Client: My target is the small ribosomal subunit protein uS5 from Chloroflexota, possibly just one domain of it. Where does my antibody Fv sit on it?

Target: MVNFDKRNNNEGRQRRGRGNRRRQQMDEDEGPSLIERVVKIRRVSKVVKGGRNLSFNAMVVVGDGNGNVGADLGSASTVPDAIRKATVNAKKTMKHVVLNQDTLTHESVERFSGARVLLRPAAPGTGVIAGGGVRAVMEAVGVKDVLSKTFGSHNTINIVKCTLKAMYAMRDPKTEFNRRRQLSTNNNDSEATV

Starting Fv: VH: EVQLVESGGGLVKPGGSLRLSCAASGYTITDYNIHWVRQAPGKGLEWIGYIIPSNGYTHYNEKFKTRFTISVDKAKNSAYLQMNSLRAEDTAVYYCTRLISLLNAFAYWGQGTLVTVSS VL: DIQMTQSPSSLSASVGDRVTITCRASEDLLLRLAWYQQKPGKVPKLLIYDASSLHTGVPSRFSGTGSGTDYTLTISSLQPEDVATYFCQQSNAQSRTFGQGTKLEIK

Co-folded model of the target and the binder:
Amino acid sequence: MVNFDKRNNNEGRQRRGRGNRRRQQMDEDEGPSLIERVVKIRRVSKVVKGGRNLSFNAMVVVGDGNGNVGADLGSASTVPDAIRKATVNAKKTMKHVVLNQDTLTHESVERFSGARVLLRPAAPGTGVIAGGGVRAVMEAVGVKDVLSKTFGSHNTINIVKCTLKAMYAMRDPKTEFNRRRQLSTNNNDSEATV
Amino acid sequence: EVQLVESGGGLVKPGGSLRLSCAASGYTITDYNIHWVRQAPGKGLEWIGYIIPSNGYTHYNEKFKTRFTISVDKAKNSAYLQMNSLRAEDTAVYYCTRLISLLNAFAYWGQGTLVTVSS
Amino acid sequence: DIQMTQSPSSLSASVGDRVTITCRASEDLLLRLAWYQQKPGKVPKLLIYDASSLHTGVPSRFSGTGSGTDYTLTISSLQPEDVATYFCQQSNAQSRTFGQGTKLEIK
Repeated sequence: MVNFDKRNNNEGRQRRGRGNRRRQQMDEDEGPSLIERVVKIRRVSKVVKGGRNLSFNAMVVVGDGNGNVGADLGSASTVPDAIRKATVNAKKTMKHVVLNQDTLTHESVERFSGARVLLRPAAPGTGVIAGGGVRAVMEAVGVKDVLSKTFGSHNTINIVKCTLKAMYAMRDPKTEFNRRRQLSTNNNDSEATV
Repeated sequence: EVQLVESGGGLVKPGGSLRLSCAASGYTITDYNIHWVRQAPGKGLEWIGYIIPSNGYTHYNEKFKTRFTISVDKAKNSAYLQMNSLRAEDTAVYYCTRLISLLNAFAYWGQGTLVTVSS
Repeated sequence: DIQMTQSPSSLSASVGDRVTITCRASEDLLLRLAWYQQKPGKVPKLLIYDASSLHTGVPSRFSGTGSGTDYTLTISSLQPEDVATYFCQQSNAQSRTFGQGTKLEIK
């Protein structure tokens, strides 16, 4: 019998590869620390031989609070499995958006499937002024101050997709500076930068 | 084995400050989010906030946002709750807890540390 | 913040009774609700996550149901060791909220 916590950690260290990690963490998820928000769950009845089969669709927004954000759908016969699949799918869609501290770099307006979303930078202390779908995206990406308005369709899935479209359209000031400098250097023409 | 151990509680006068510690063992603290929850004697549970230790992101219950700060020291495998401008109603047992992401629920709790705010 | 209200605040029942505790939220939780048991002098213990999923090691007499804003914890046949305070907790928003608790006693 071993009698110290460090010894237990050392034996965990002795276990190598995926097998060791799986045994050590069988009751825990292996995912990184992320912000995760379920924004929609739909119960789906499918008529099959002998009656009805229930399944679930889940829409999950994920982010790291530091500019990386994504969202996607997942389907399964149970809610936890649908959320797990949606989370995996959402992580695959994560893209970086450059923020201005705790807010957006500039105003953005986008449309998706009848939904229209306006996002506007806000002063420190304003908070996230948004409905559920927009709020989920803002919180996951790490925006703490924003003004928003939604128009048209209020379908949560379309609002989330529209909000992401608006976020991904934002320009990275560093990339714009480097792109303009490259164009000016290559073309020897300052008009390419305006 | 995952363990969380809180410390740093004690008696403090109103207006004072106190820093609580949450020592994690059995895992690396940067791998999972740490939440703080408190319970006044004979009362219910109250969520305070959390930190993503890997990047320092924090989110707080609005009630505490101006007075409480959560931080992490990766080298000590520990999280902290800094409490300022303490009041009598802040008297409680303070827990750190680790959320299991897949369950979206608190399955690992420390034993708690008592903070008493009294003249 | 999502408001969480439990009912009743306290309850006495006999061994073998069916016990129900309800939890109401100020907005749709999308099934992201957990139930905790806290025995006297102990730390909280997770019972149910995602409204209806039993956590490992929890007796099958515990069950959870509900959707939208209304959720229920049921103990099908109360046992002496079930004396505790029970808390619901919404886990849909980034800011977590607990119900005020339901104290369960044996008659």

Consultant: The site runs along the target strand from Ile35 to Ile41 and takes in nearby loops and helices. All structures and binding effects here are predictions from evaluating computer-built interfaces, not measurements. Numbering is sequential along each chain rather than by an antibody scheme.

Client: Each mutant is compared with the best design so far, the parent. What about heavy-chain p.Asp31Phe, in CDR-H1, where the aspartate grazes target Gly31 and Ser33?

Consultant: Predicted affinity is about the same, so the parent stays. The pose shifts, and the phenylalanine's backbone hydrogen-bonds to that of target Ser33, an interaction needing no aromatic ring.

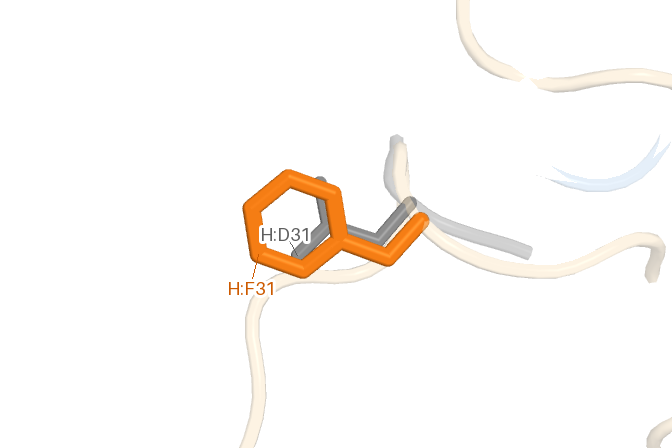
Heavy-chain p.Asp31Phe, with the old binder overlaid on the new pose: old side chain gray, new orange, and target residues, blue elsewhere, too distant to draw. Each close-up shows one of several predicted models, with close polar atoms joined by dashes; only those that persist from model to model count as bonds in the text.

Client: In CDR-H2, heavy-chain Asn55 hydrogen-bonds to the backbone of target Asp64. What does p.Asn55Thr do?

Consultant: Predicted affinity falls. Threonine only brushes Asp64, the pose moves, and heavy-chain Leu102 loses its packing against target Arg84. Threonine is probably too short to replace the amide's bond.

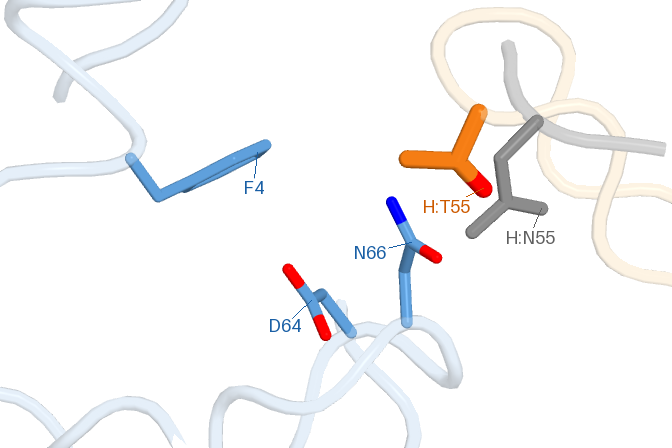
Heavy-chain p.Asn55Thr with target Phe4, Asp64 and Asn66.

Client: Nearby, heavy-chain Tyr57 rests against target Ile35 and Gly65. How does p.Tyr57Asp fare?

Consultant: Predicted binding is far weaker. No reliable pose emerges, so the new contacts are unknown. Losing the ring's broad surface while adding negative charge near target Asp64 is a plausible cause.

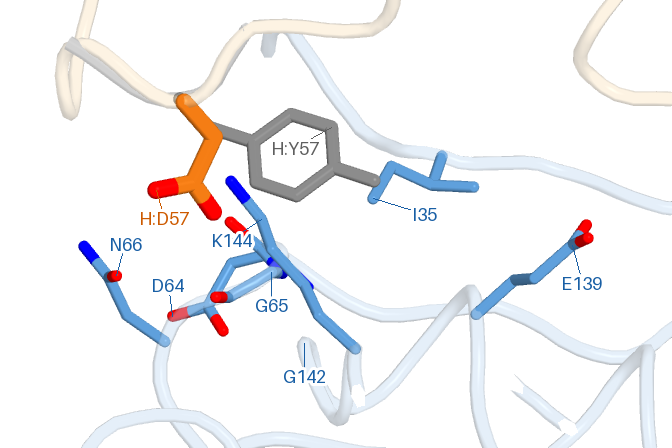
Heavy-chain p.Tyr57Asp overlaid on the parent's pose, with target residues including Ile35, Asp64 and Gly65.

Client: Heavy-chain Arg98, in CDR-H3, forms a salt bridge with target Glu28. And p.Arg98Lys?

Consultant: Predicted affinity hardly changes, and arginine stays. Lysine makes no lasting target contact, which suggests the bridge contributes little.

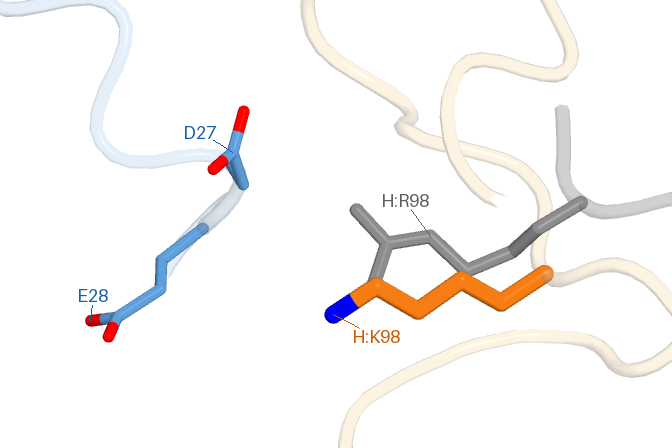
Heavy-chain p.Arg98Lys with target Asp27 and Glu28.

Client: What if heavy-chain p.Tyr57Ile replaces the ring lying against target Ile35 and Gly65?

Consultant: This mutant is predicted to bind far worse. In a shifted pose, isoleucine meets target Gly65 and Asn66 but no longer Ile35. Taken with the aspartate result, this suggests that tyrosine's shape and reach matter, and hydrophobicity alone is insufficient.

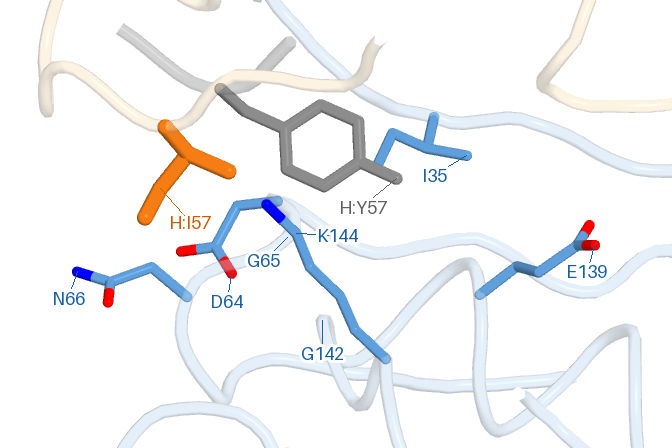
Heavy-chain p.Tyr57Ile with target residues including Ile35, Gly65 and Asn66.

Client: Heavy-chain Gly26, in CDR-H1, has no stable target contact. What comes of p.Gly26Tyr?

Consultant: Predicted binding stays level, so glycine remains. Tyrosine finds no consistent partner either, probably because it lies outside the interface.

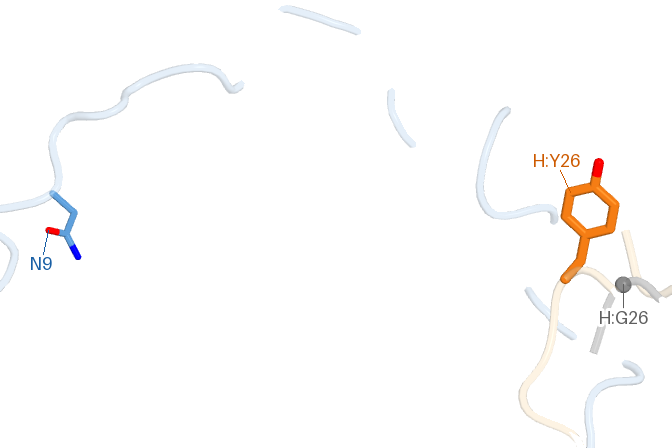
Heavy-chain p.Gly26Tyr with target Asn9.

Client: In that loop, heavy-chain Tyr32 lightly touches target Glu28, Asp29 and Ser33. What about p.Tyr32Phe?

Consultant: Predicted affinity is similar, and the parent is retained. The pose adjusts and phenylalanine lies against Glu28. The hydroxyl appears dispensable.

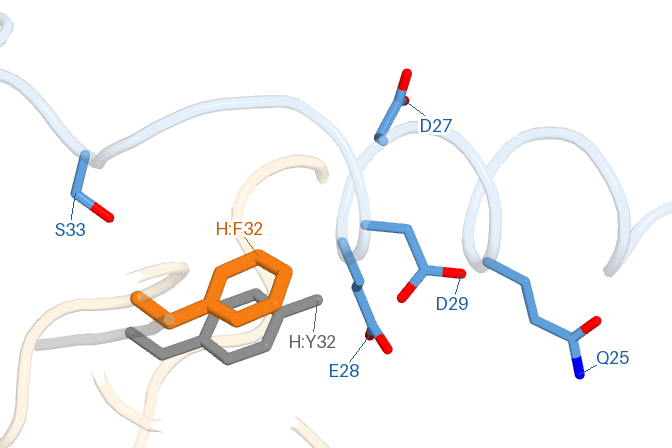
Heavy-chain p.Tyr32Phe with target residues including Glu28, Asp29 and Ser33.

Client: Light-chain Asn92, in CDR-L3, hydrogen-bonds through its backbone to target Arg37. What does p.Asn92Gln do?

Consultant: Predicted affinity rises, and this mutant becomes the parent. Glutamine keeps that bond, packs against Arg37 and hydrogen-bonds to the backbone of target Val38. Its extra methylene probably brings the amide within reach of the strand. As the pose shifts, heavy-chain Ile52 also settles against target Leu34.

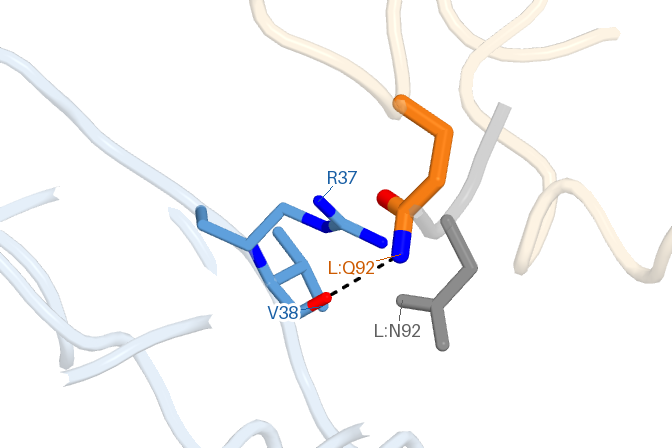
Light-chain p.Asn92Gln with target Arg37 and Val38.

Client: In the same loop, light-chain Gln94 leans on target Ile35. How does p.Gln94Ile compare?

Consultant: Predicted affinity decreases sharply. Isoleucine contacts target Ile35 and Glu139, but the pose moves. Packing is lost between heavy-chain Ile52 and target Leu34, and between light-chain Gln92 and target Arg37. Those losses may outweigh the local contact.

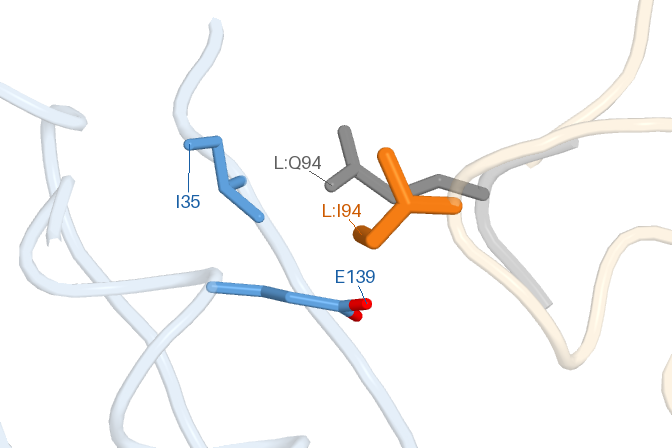
Light-chain p.Gln94Ile with target Ile35 and Glu139.

Client: And light-chain p.Gln94Glu, putting an acid in place of that amide beside target Ile35?

Consultant: Predicted affinity is lower, so glutamine stays. Glutamate sits near target Glu139, where like charges probably repel, and the shifted pose loses the same packing as with isoleucine. A flexible, neutral side chain seems to preserve the wider fit.

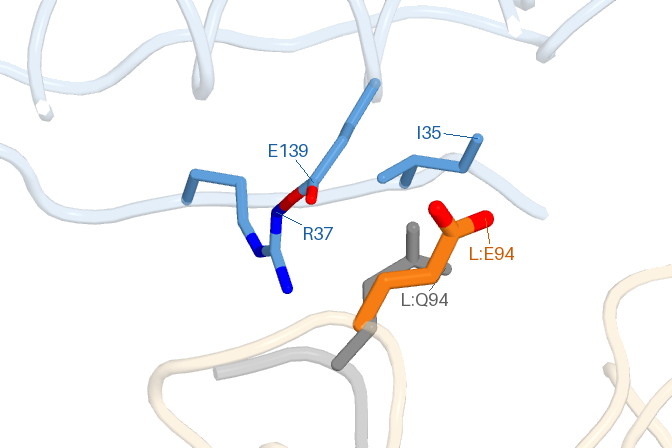
Light-chain p.Gln94Glu with target Ile35, Arg37 and Glu139.

Client: In this parent, heavy-chain Tyr32 just skims target Ser33. What happens with p.Tyr32His?

Consultant: Predicted binding is much the same, and tyrosine is kept. The pose shifts, leaving histidine in glancing contact with target Asp27, Glu28 and Ser33. As with phenylalanine, the exact ring seems unimportant.

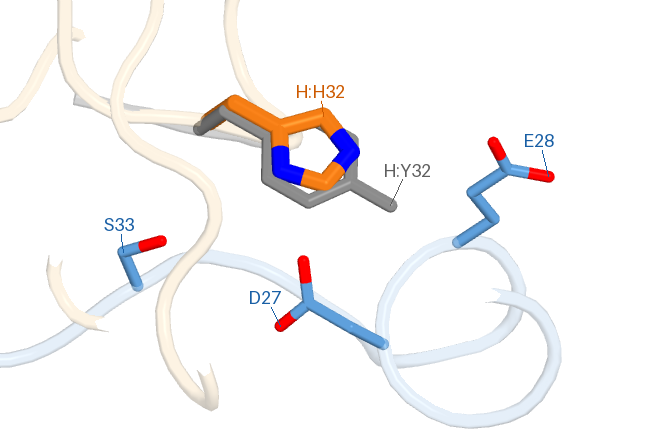
Heavy-chain p.Tyr32His, with the old binder overlaid on the new pose, beside target Asp27, Glu28 and Ser33.

Client: Heavy-chain Phe106, in CDR-H3, makes no persistent target contact. What about p.Phe106Glu?

Consultant: Predicted affinity increases, making this the new parent. Glutamate has no steady hold on the target either, but the pose changes. Heavy-chain Leu102 gains a backbone hydrogen bond to target Glu36 and packs against Glu36 and Val38, while light-chain Arg32 loses its packing with target Ile83. The benefit looks indirect, perhaps through a repositioned CDR-H3.

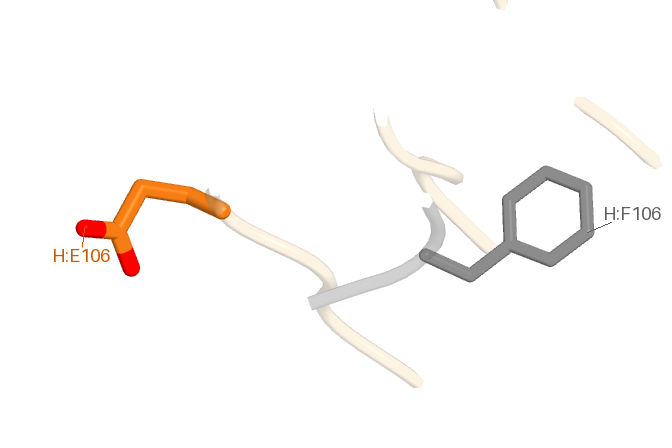
Heavy-chain p.Phe106Glu, with the old binder overlaid on the new pose and no target residue near enough to draw.

Client: Light-chain Arg32, in CDR-L1, still lies against target Val38. What does p.Arg32Tyr do?

Consultant: Predicted binding is much weaker, so arginine stays. Tyrosine also packs against Val38, so the contacts do not explain the drop.

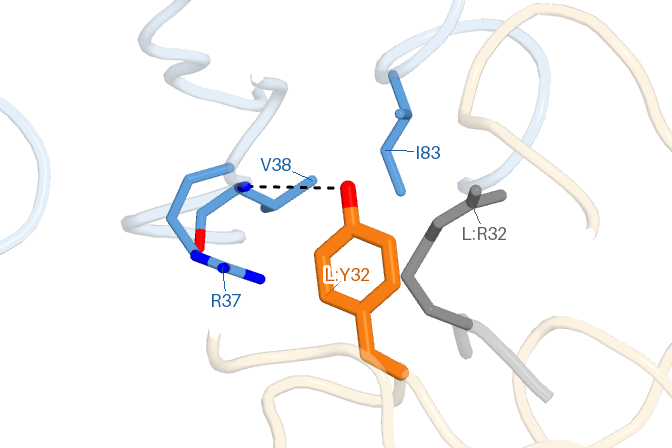
Light-chain p.Arg32Tyr with target Arg37, Val38 and Ile83.

Client: Heavy-chain Asp31 now brushes target Gly31, Pro32 and Ser33. What about reversing its charge with p.Asp31Lys?

Consultant: Predicted affinity is essentially unchanged, and the parent stands. In a shifted pose, lysine makes the same backbone bond to Ser33 as phenylalanine does. Side-chain identity seems to matter little here.

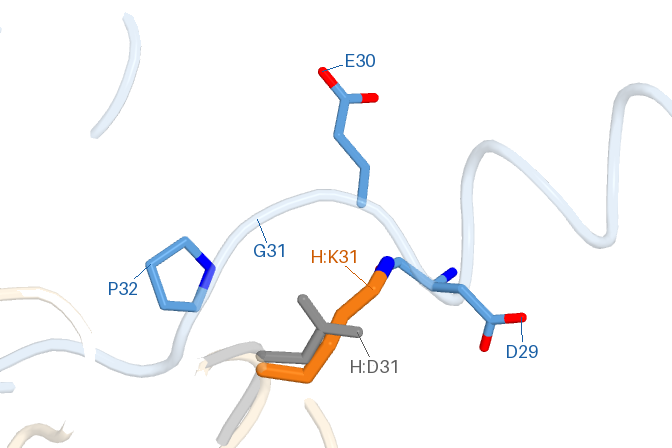
Heavy-chain p.Asp31Lys with target Asp29, Glu30, Gly31 and Pro32.

Client: Which design is best overall?

Consultant: The one carrying light-chain p.Asn92Gln and heavy-chain p.Phe106Glu. It is predicted to bind far better than the starting Fv, with a confidently modelled interface.

Final Fv: VH: EVQLVESGGGLVKPGGSLRLSCAASGYTITDYNIHWVRQAPGKGLEWIGYIIPSNGYTHYNEKFKTRFTISVDKAKNSAYLQMNSLRAEDTAVYYCTRLISLLNAEAYWGQGTLVTVSS VL: DIQMTQSPSSLSASVGDRVTITCRASEDLLLRLAWYQQKPGKVPKLLIYDASSLHTGVPSRFSGTGSGTDYTLTISSLQPEDVATYFCQQSQAQSRTFGQGTKLEIK

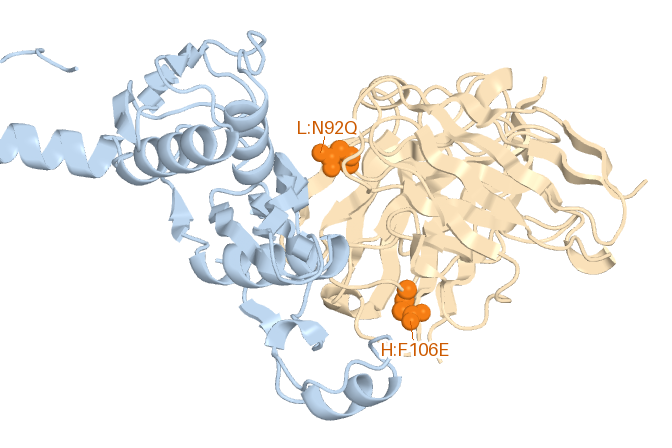
The whole final complex, target pale blue and binder pale orange, with side chains that differ from the start as orange spheres.

Client: So what does this target want from a binder?

Consultant: The predictions favor packing along the target strand, supported by hydrogen bonds to the target's backbone. On the heavy chain, that means aromatic Tyr57 against target Ile35 and Gly65, and the Asn55 amide at target Asp64. On the light chain, they favor the longer amide of Gln92 at target Arg37 and Val38, neutral Gln94 at target Ile35, and Arg32 over tyrosine at target Val38.

Heavy-chain Leu102 bridges the strand and the helix bearing target Ile83 and Thr87, and heavy-chain Leu103 lies along that helix, though no mutant tests either leucine. Heavy-chain Glu106 is favored, apparently indirectly.

The predictions argue against shortening heavy-chain Asn55, removing the ring of heavy-chain Tyr57, or placing isoleucine or an acid at light-chain position 94, near target Glu139. The mutations tried at heavy-chain positions 26, 31, 32 and 98 make little predicted difference.